# Editing a nanobody against pyridoxamine 5'-phosphate oxidase

How does a nanobody grip a surface that mixes charged side chains, nonpolar patches and exposed backbone? This site on pyridoxamine 5'-phosphate oxidase presents all three across helices, strands and loops, and any polar group buried there needs a partner to replace the water it loses. The structures and outcomes here are computed, and no experiment backs them.

Target sequence: MDTVERTGTGAPVGSGGLATAERPRASAGLAELTPEESYALLATVPVGRIVYTDHALPAIQPVNFVLDGPDVVFRTAEGSKLAVAASRAVVAFEVDSFDADARSGWSVVLVGRTFEVTEPVERARLLALPLVTFVPGVRDRVIKVVPRIVTGRRILR

Starting nanobody: QVQLVESGGGLVQAGGSLRLSCAASGFTSSSLIIYWYRQAPGKEREWVAAIFSSSGRTRYADSVKGRFTISRDNAKNTVYLQMNSLKPEDTAVYYCNVLEFGDTGELNRYWGQGTQVTVSA

A model of the two together, with the target as the first chain:
Amino acid sequence: MDTVERTGTGAPVGSGGLATAERPRASAGLAELTPEESYALLATVPVGRIVYTDHALPAIQPVNFVLDGPDVVFRTAEGSKLAVAASRAVVAFEVDSFDADARSGWSVVLVGRTFEVTEPVERARLLALPLVTFVPGVRDRVIKVVPRIVTGRRILR
Amino acid sequence: QVQLVESGGGLVQAGGSLRLSCAASGFTSSSLIIYWYRQAPGKEREWVAAIFSSSGRTRYADSVKGRFTISRDNAKNTVYLQMNSLKPEDTAVYYCNVLEFGDTGELNRYWGQGTQVTVSA
């Protein structure tokens, strides 16, 4: 069984001194989301964009996704260059929702490593997750994004 | 120093109940998401329940909804998993997992050593 990816170096000493989490202070027009708010919002939208490197160039692909705990899960087609190019790579994953009429919305960016899930029992479990699919077709390759950085922003009118 | 210590595992008959505890200390951030994971023999770890530290919001995997309840006692820095209506397929090592978020959004993941739950037919 693999251990958690956190290295054993220098765990932080003591509490940061706060009893409760504080919400980010809003400035006019733009506010930072807390990581907890970012994760709550990720659960409300079925499409994100994976940003990866393909032959030293940036590539962006929209995908349907679902959360498996803190991790992003999406499917891709057999033979997909995304599955090969993103394997064990550091990628960004972006999700947003904007209402043009209200001039409001939010965005969340996750940065982390990807890998293809090939173990049959785990792959079957992840394929059974309720993933909304907008385009017909076979997408049997399962990719997981394991976040290492989470940031979010909200636009206030 | 971060410490996560699970307890409360054991042997129970199907239909029974157990309550797991995770004592969690040493975190510098108040922005935490706390999970219970489980790992059955021959399987990968899977998420079963989560609690958001600031809001108290909870989430459950479909396989445990209505049977398991996650809760937190902030005064004791302890997270609980109440497991009711246990089934043999709930047999697993249960792990406490904490996501701690830094000021710039970096995510640190911490795991306990696990506690065995065995549900007999």

Numbering is sequential along each chain, with no antibody scheme. Each variant is made from, and compared with, the best design so far.

## L32Y

What happens when tyrosine replaces leucine in CDR1?

Result: The edit is computed to be favorable and is kept. Either side chain only grazes target E36, so the benefit seems indirect. The pose shifts: binder S31 gains a hydrogen bond to E36, binder L107 packs against target P147 and I149, and binder E44 escapes the like charge of target E119.

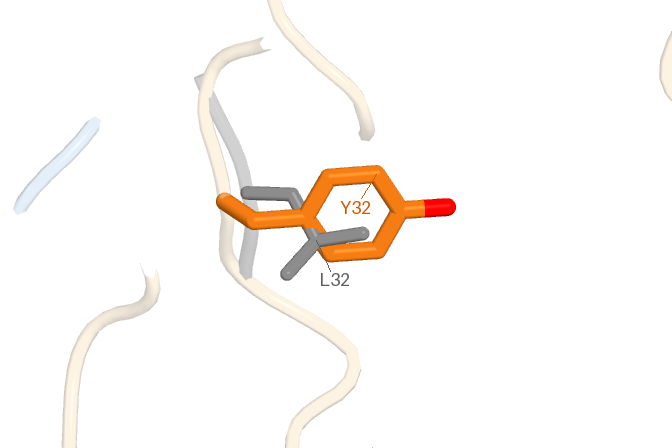
L32Y, with the old binder overlaid on the new pose; close-ups show old side chains gray, new ones orange and any target residues blue. Throughout, dashed lines are the polar contacts of just the one model drawn; only those that persist from model to model count as bonds in the text.

## F52Y/R109E

How does a CDR2 hydroxyl fare alongside a CDR3 charge reversal?

Result: The pair is computed to be strongly unfavorable, leaving no reliable pose. Binder F52 packs against target E36 and Y39, while binder R109 forms a salt bridge with target D71 and hydrogen-bonds to the P147 backbone. Glutamate could repel D71, though neither edit is isolated.

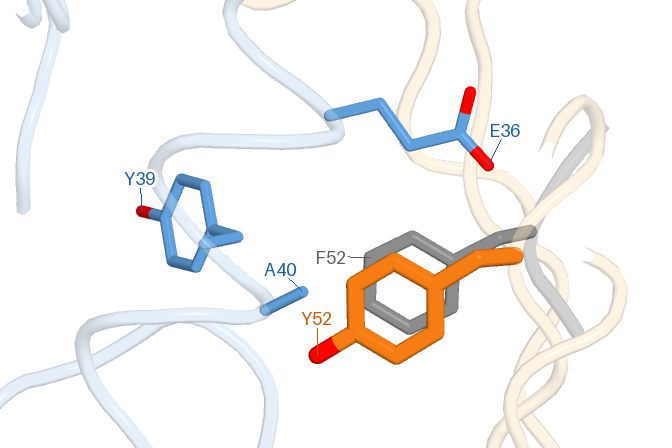
F52Y beside target E36, Y39 and A40.

## I33V/Y35D

What about two smaller CDR1 side chains, one acidic?

Result: This variant is computed to be highly unfavorable, with no dependable pose. Binder I33 rests on target Y39, and binder Y35 covers target G69 and P70. Lost nonpolar packing at either position could be responsible.

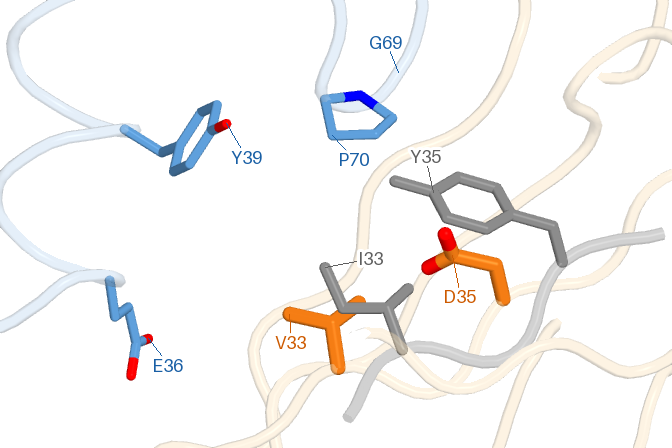
I33V/Y35D near target E36, Y39, G69 and P70.

## F101L/R109S

What follows from trimming two CDR3 side chains?

Result: The combination is computed to be very unfavorable, and its placement is uncertain. Binder F101 spans target P35, E36, Y39 and V150. Leucine offers less surface, and serine cannot replace the salt bridge of binder R109, so either edit may hurt.

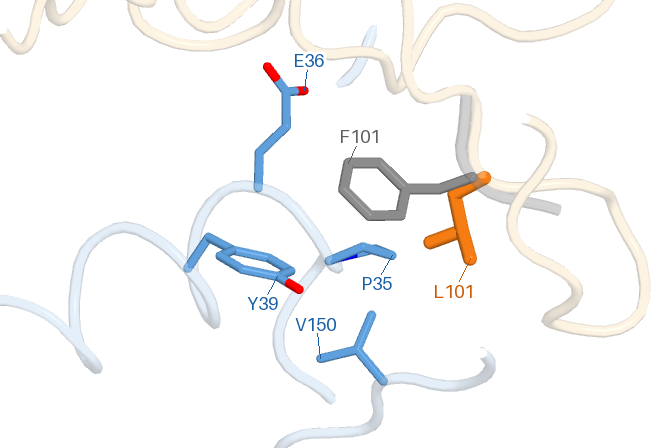
F101L, overlaid on the earlier pose, with target P35, E36, Y39 and V150.

## S54N/G105F

How do larger residues fare in CDR2 and CDR3?

Result: Together they are computed to be sharply unfavorable, yielding no trustworthy pose. Binder S54 hydrogen-bonds to target E36 through backbone and side chain, and binder G105 pairs with the backbone of target V150. Added bulk might disturb either arrangement.

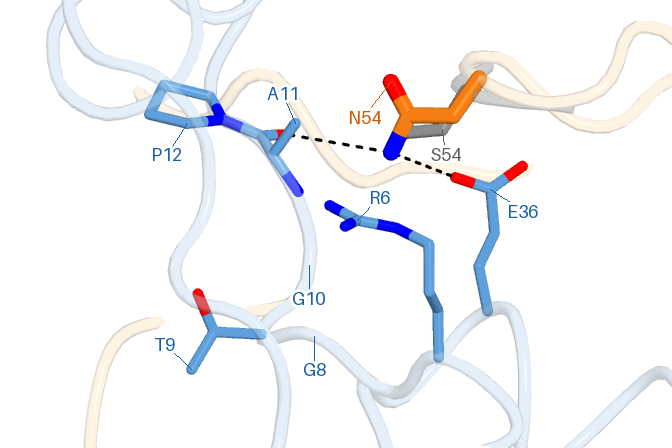
S54N near target R6, T9 and E36.

## S53D/S55T

What if two CDR2 serines become aspartate and threonine?

Result: The change is computed to be strongly unfavorable. Binder position 53 keeps only its backbone hydrogen bond to target E36, position 55 loses a faint contact, and the pose shifts, with binder S31 losing its bond to E36. Repulsion between the aspartate and E36 is a plausible contributor.

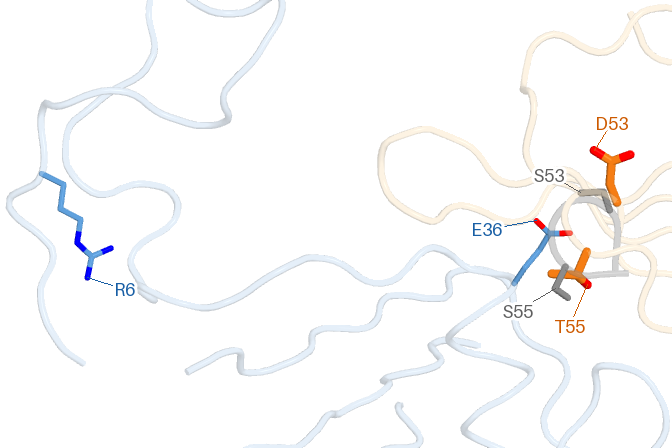
S53D/S55T with target R6 and E36.

## F101L

What does this CDR3 edit do alone?

Result: By itself it is computed to be highly unfavorable, again without a reliable pose. Leucine is still hydrophobic, so the patch around target P35, Y39 and V150 probably needs the ring's breadth or flatness.

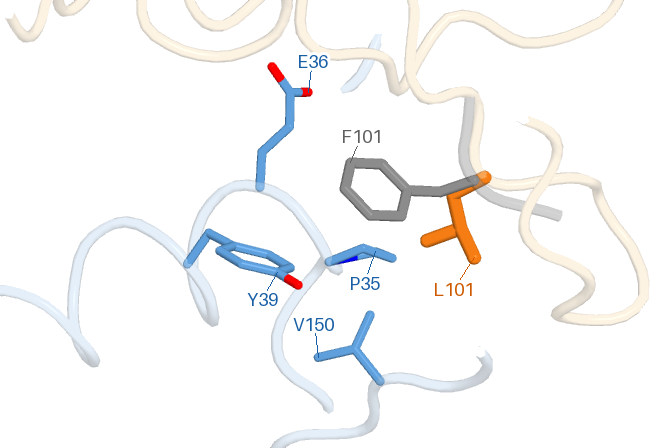
F101L, overlaid on the earlier pose, beside target P35, E36, Y39 and V150.

## S30G

Does removing a CDR1 side chain matter?

Result: The edit is computed to be roughly neutral and is not kept. Serine and glycine both just brush target E36, suggesting that this hydroxyl contributes little.

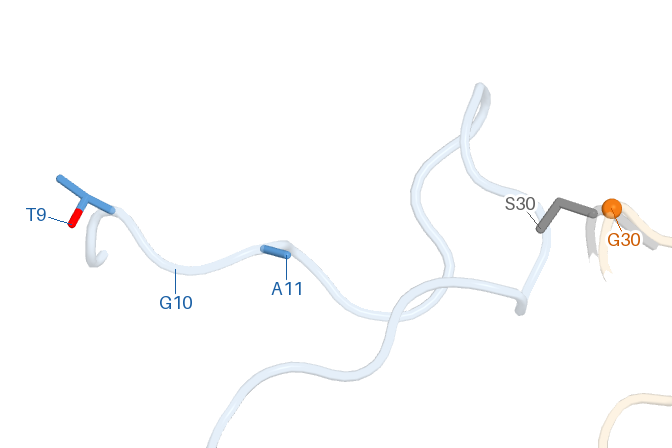
S30G near target T9, G10 and A11.

## R109V

What happens when valine replaces the CDR3 arginine?

Result: This single edit is computed to be very unfavorable, and no convincing pose emerges. Valine can supply neither the salt bridge to target D71 nor the side-chain hydrogen bond to P147. That likely loss fits the glutamate and serine variants too.

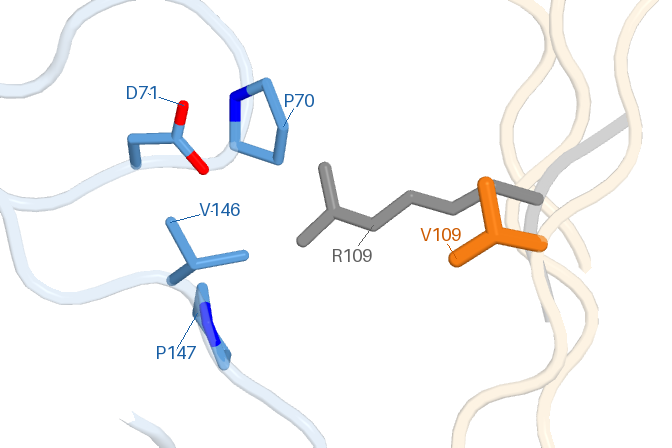
R109V with target P70, D71, V146 and P147.

## S54T/G105E

How does threonine in CDR2 combine with glutamate in CDR3?

Result: The pairing is computed to be strongly unfavorable. Yet binder T54 retains both bonds to target E36, and binder E105 keeps the V150 backbone bond while adding packing on target T151. Binder R59 even gains a bond to the backbone of target A40. These contacts do not explain the outcome.

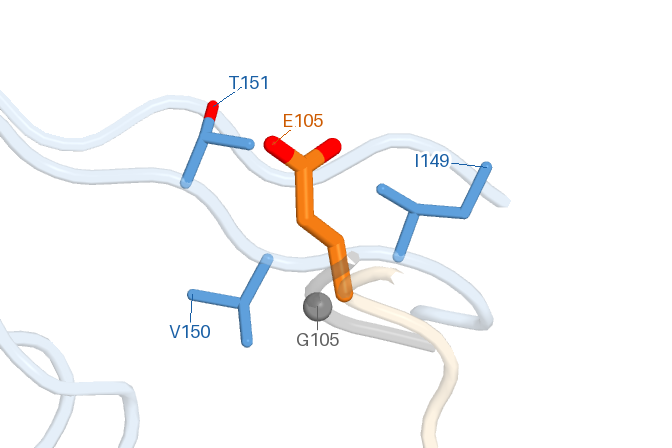
G105E beside target I149, V150 and T151.

## Y35A/S54D

What about alanine in CDR1 with aspartate in CDR2?

Result: These edits are computed to be sharply unfavorable, leaving the pose unresolved. Alanine likely uncovers target G69 and P70, while aspartate would put an acid beside target E36. Their shares cannot be separated.

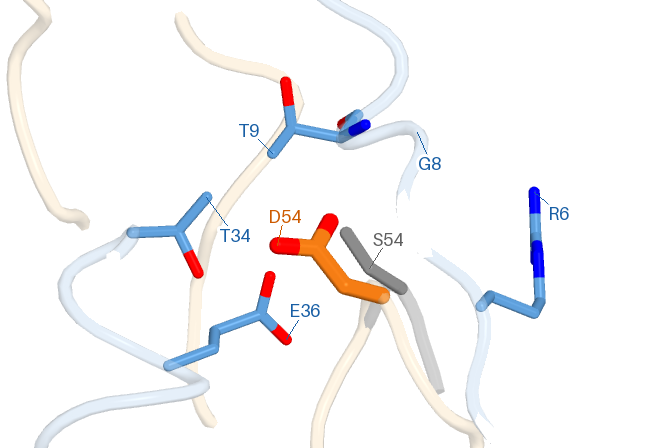
S54D, overlaid on the earlier pose, near target R6, T34 and E36.

## S53N/R57L

What if CDR2 gains an amide and loses a positive charge?

Result: The variant is computed to be favorable, and both edits carry forward. Binder N53 keeps only the backbone bond to target E36, binder S31 loses its E36 bond, and position 57 grazes target A40 before and after. The contacts leave the gain unexplained. S53D/S55T loses the same bonds, which hints that charge matters more there.

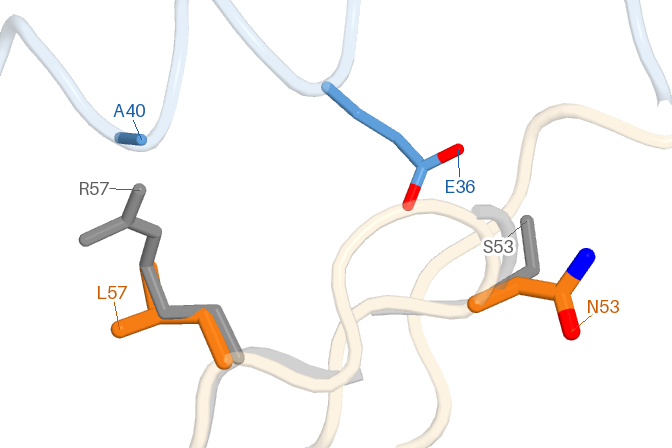
S53N/R57L with target E36 and A40.

## S55D

What does an acid do at this CDR2 position?

Result: The effect is computed to be about neutral, so serine stays. A faint contact with target E36 disappears, and the aspartate finds no steady partner. It probably sits far enough out to be tolerated.

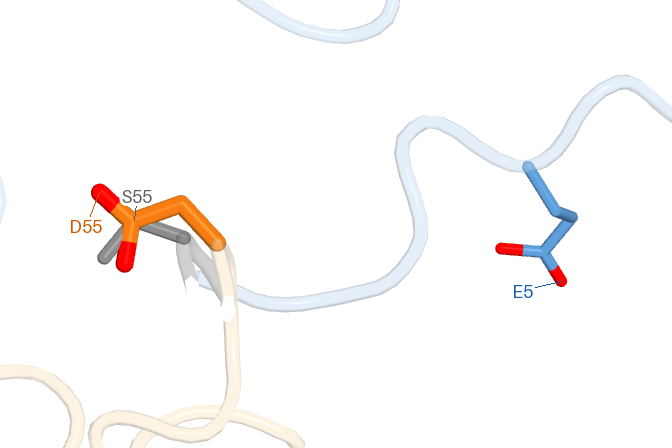
S55D near target E5.

## S30H/R59F

How do new rings in CDR1 and CDR2 fare?

Result: The two are computed to be highly unfavorable, with no credible pose. Binder S30 hardly reaches target E36, whereas binder R59 now hydrogen-bonds to the backbone of target A40. Phenylalanine cannot make that bond, though histidine's bulk may also contribute.

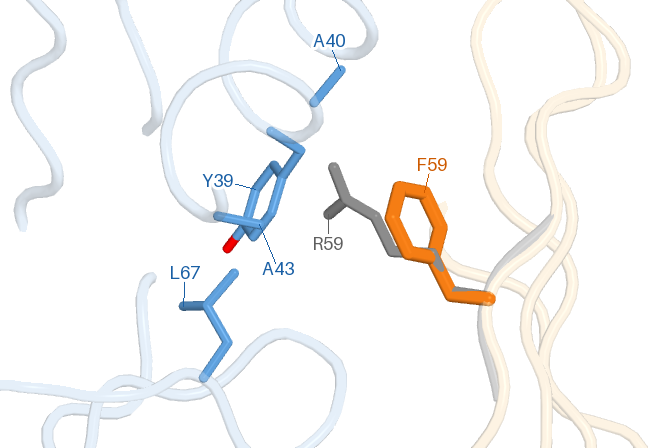
R59F, overlaid on the earlier pose, with target Y39, A40, A43 and L67.

## L107I

Does moving a methyl branch in CDR3 make a difference?

Result: Isoleucine is computed to be favorable and joins the best design so far. It keeps the packing along target P147 to V150 and the backbone bond to R148, but no longer touches target Y39. Beta-branched residues favor extended backbones, which may suit pairing with this strand.

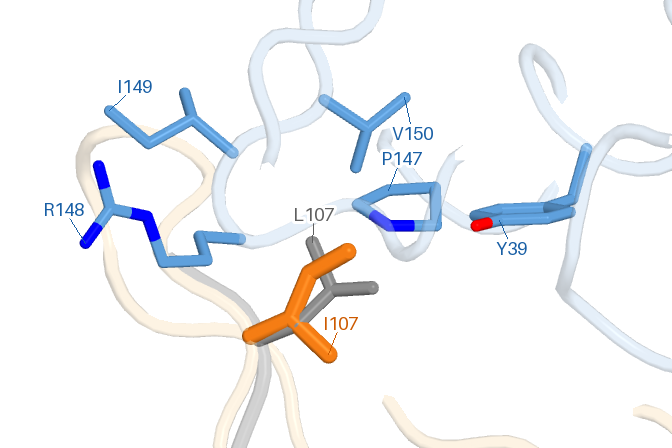
L107I beside target Y39 and P147 to V150.

## F101I/I107L

What happens when CDR3 trades its phenylalanine for isoleucine and regains leucine?

Result: This combination is computed to be very unfavorable. Binder I101 touches only target P35, giving up E36, Y39 and V150, although binder L99 now reaches Y39. Binder L107 keeps the strand contacts. Losing the ring probably matters, as with F101L, but the reversal also undoes a gain.

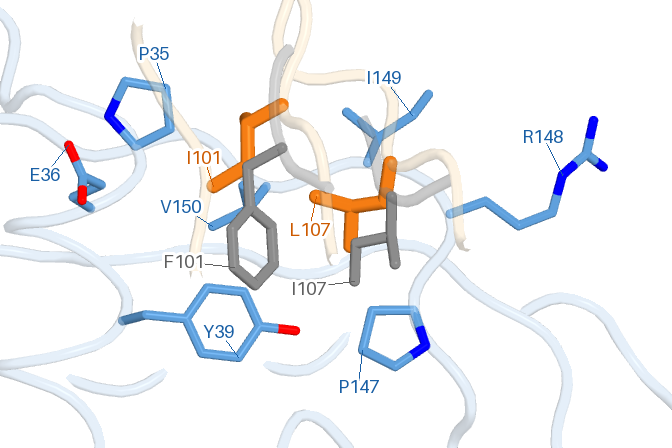
F101I/I107L with target P35, E36, Y39 and P147 to V150.

## N53S/I107L

What if a CDR2 and a CDR3 position return to their starting residues?

Result: The double reversal is computed to be unfavorable. Binder S53 and S31 recover hydrogen bonds to target E36, and binder L107 and L99 pack on target Y39. More contacts again bring no benefit; giving up isoleucine may account for some of the decline.

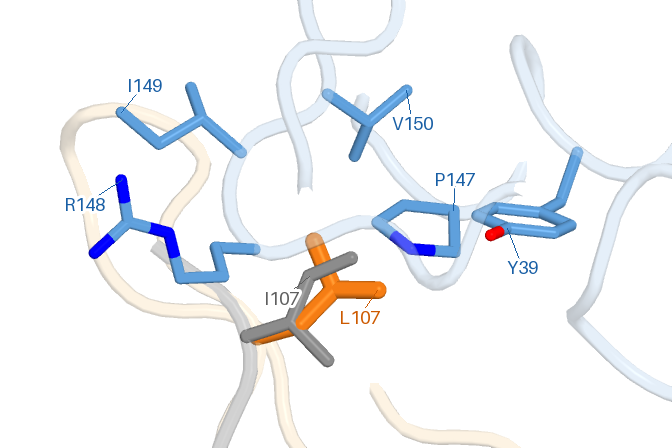
I107L near target Y39 and P147 to V150.

## I107P

How does proline fare at this CDR3 position?

Result: Proline is computed to be strongly unfavorable, with no reliable pose. It lacks a backbone NH and restricts the chain's shape, probably disrupting the pairing with target R148 that leucine and isoleucine both support.

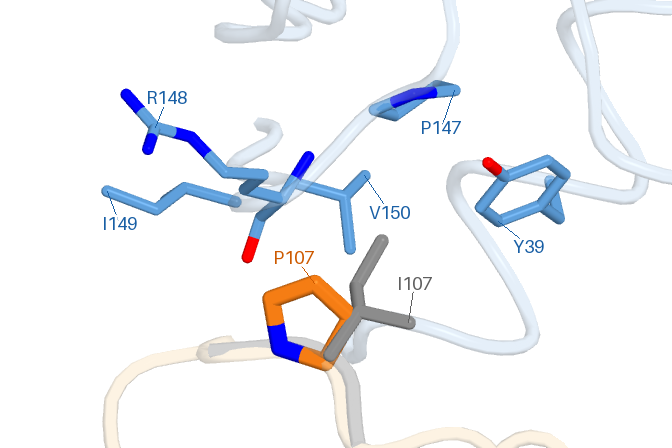
I107P, overlaid on the earlier pose, beside target Y39 and P147 to V150.

## What the target wants from a binder

The best design overall carries L32Y/S53N/R57L/L107I. Its interface is confidently modelled and computed to be far more favorable than the starting one.

Final nanobody: QVQLVESGGGLVQAGGSLRLSCAASGFTSSSYIIYWYRQAPGKEREWVAAIFNSSGLTRYADSVKGRFTISRDNAKNTVYLQMNSLKPEDTAVYYCNVLEFGDTGEINRYWGQGTQVTVSA

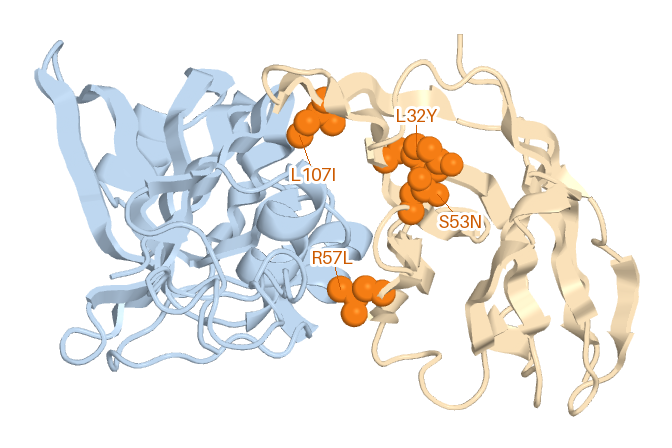
The final complex, with the target pale blue, the binder pale orange and changed side chains as orange spheres.

The predictions most clearly favor three CDR3 side chains: aromatic F101 across target P35, Y39 and V150, positive R109 at target D71, and beta-branched I107 along the target strand, where binder positions 105 and 107 make backbone bonds. They also favor tyrosine at binder position 32, apparently through the pose.

With less certainty, since these positions change only in pairs, they favor neutral polar residues at binder 53 and 54 facing target E36, nonpolar packing from binder I33, Y35 and F52, and binder R59 bonding to target A40. The framework's E46 keeps an untested salt bridge to target R125.

The predictions argue against aliphatic replacements for F101, removing R109 and placing proline at 107, and more tentatively against acids at 53 or 54 and larger residues at 105. Added contacts alone do not promise stronger predicted binding.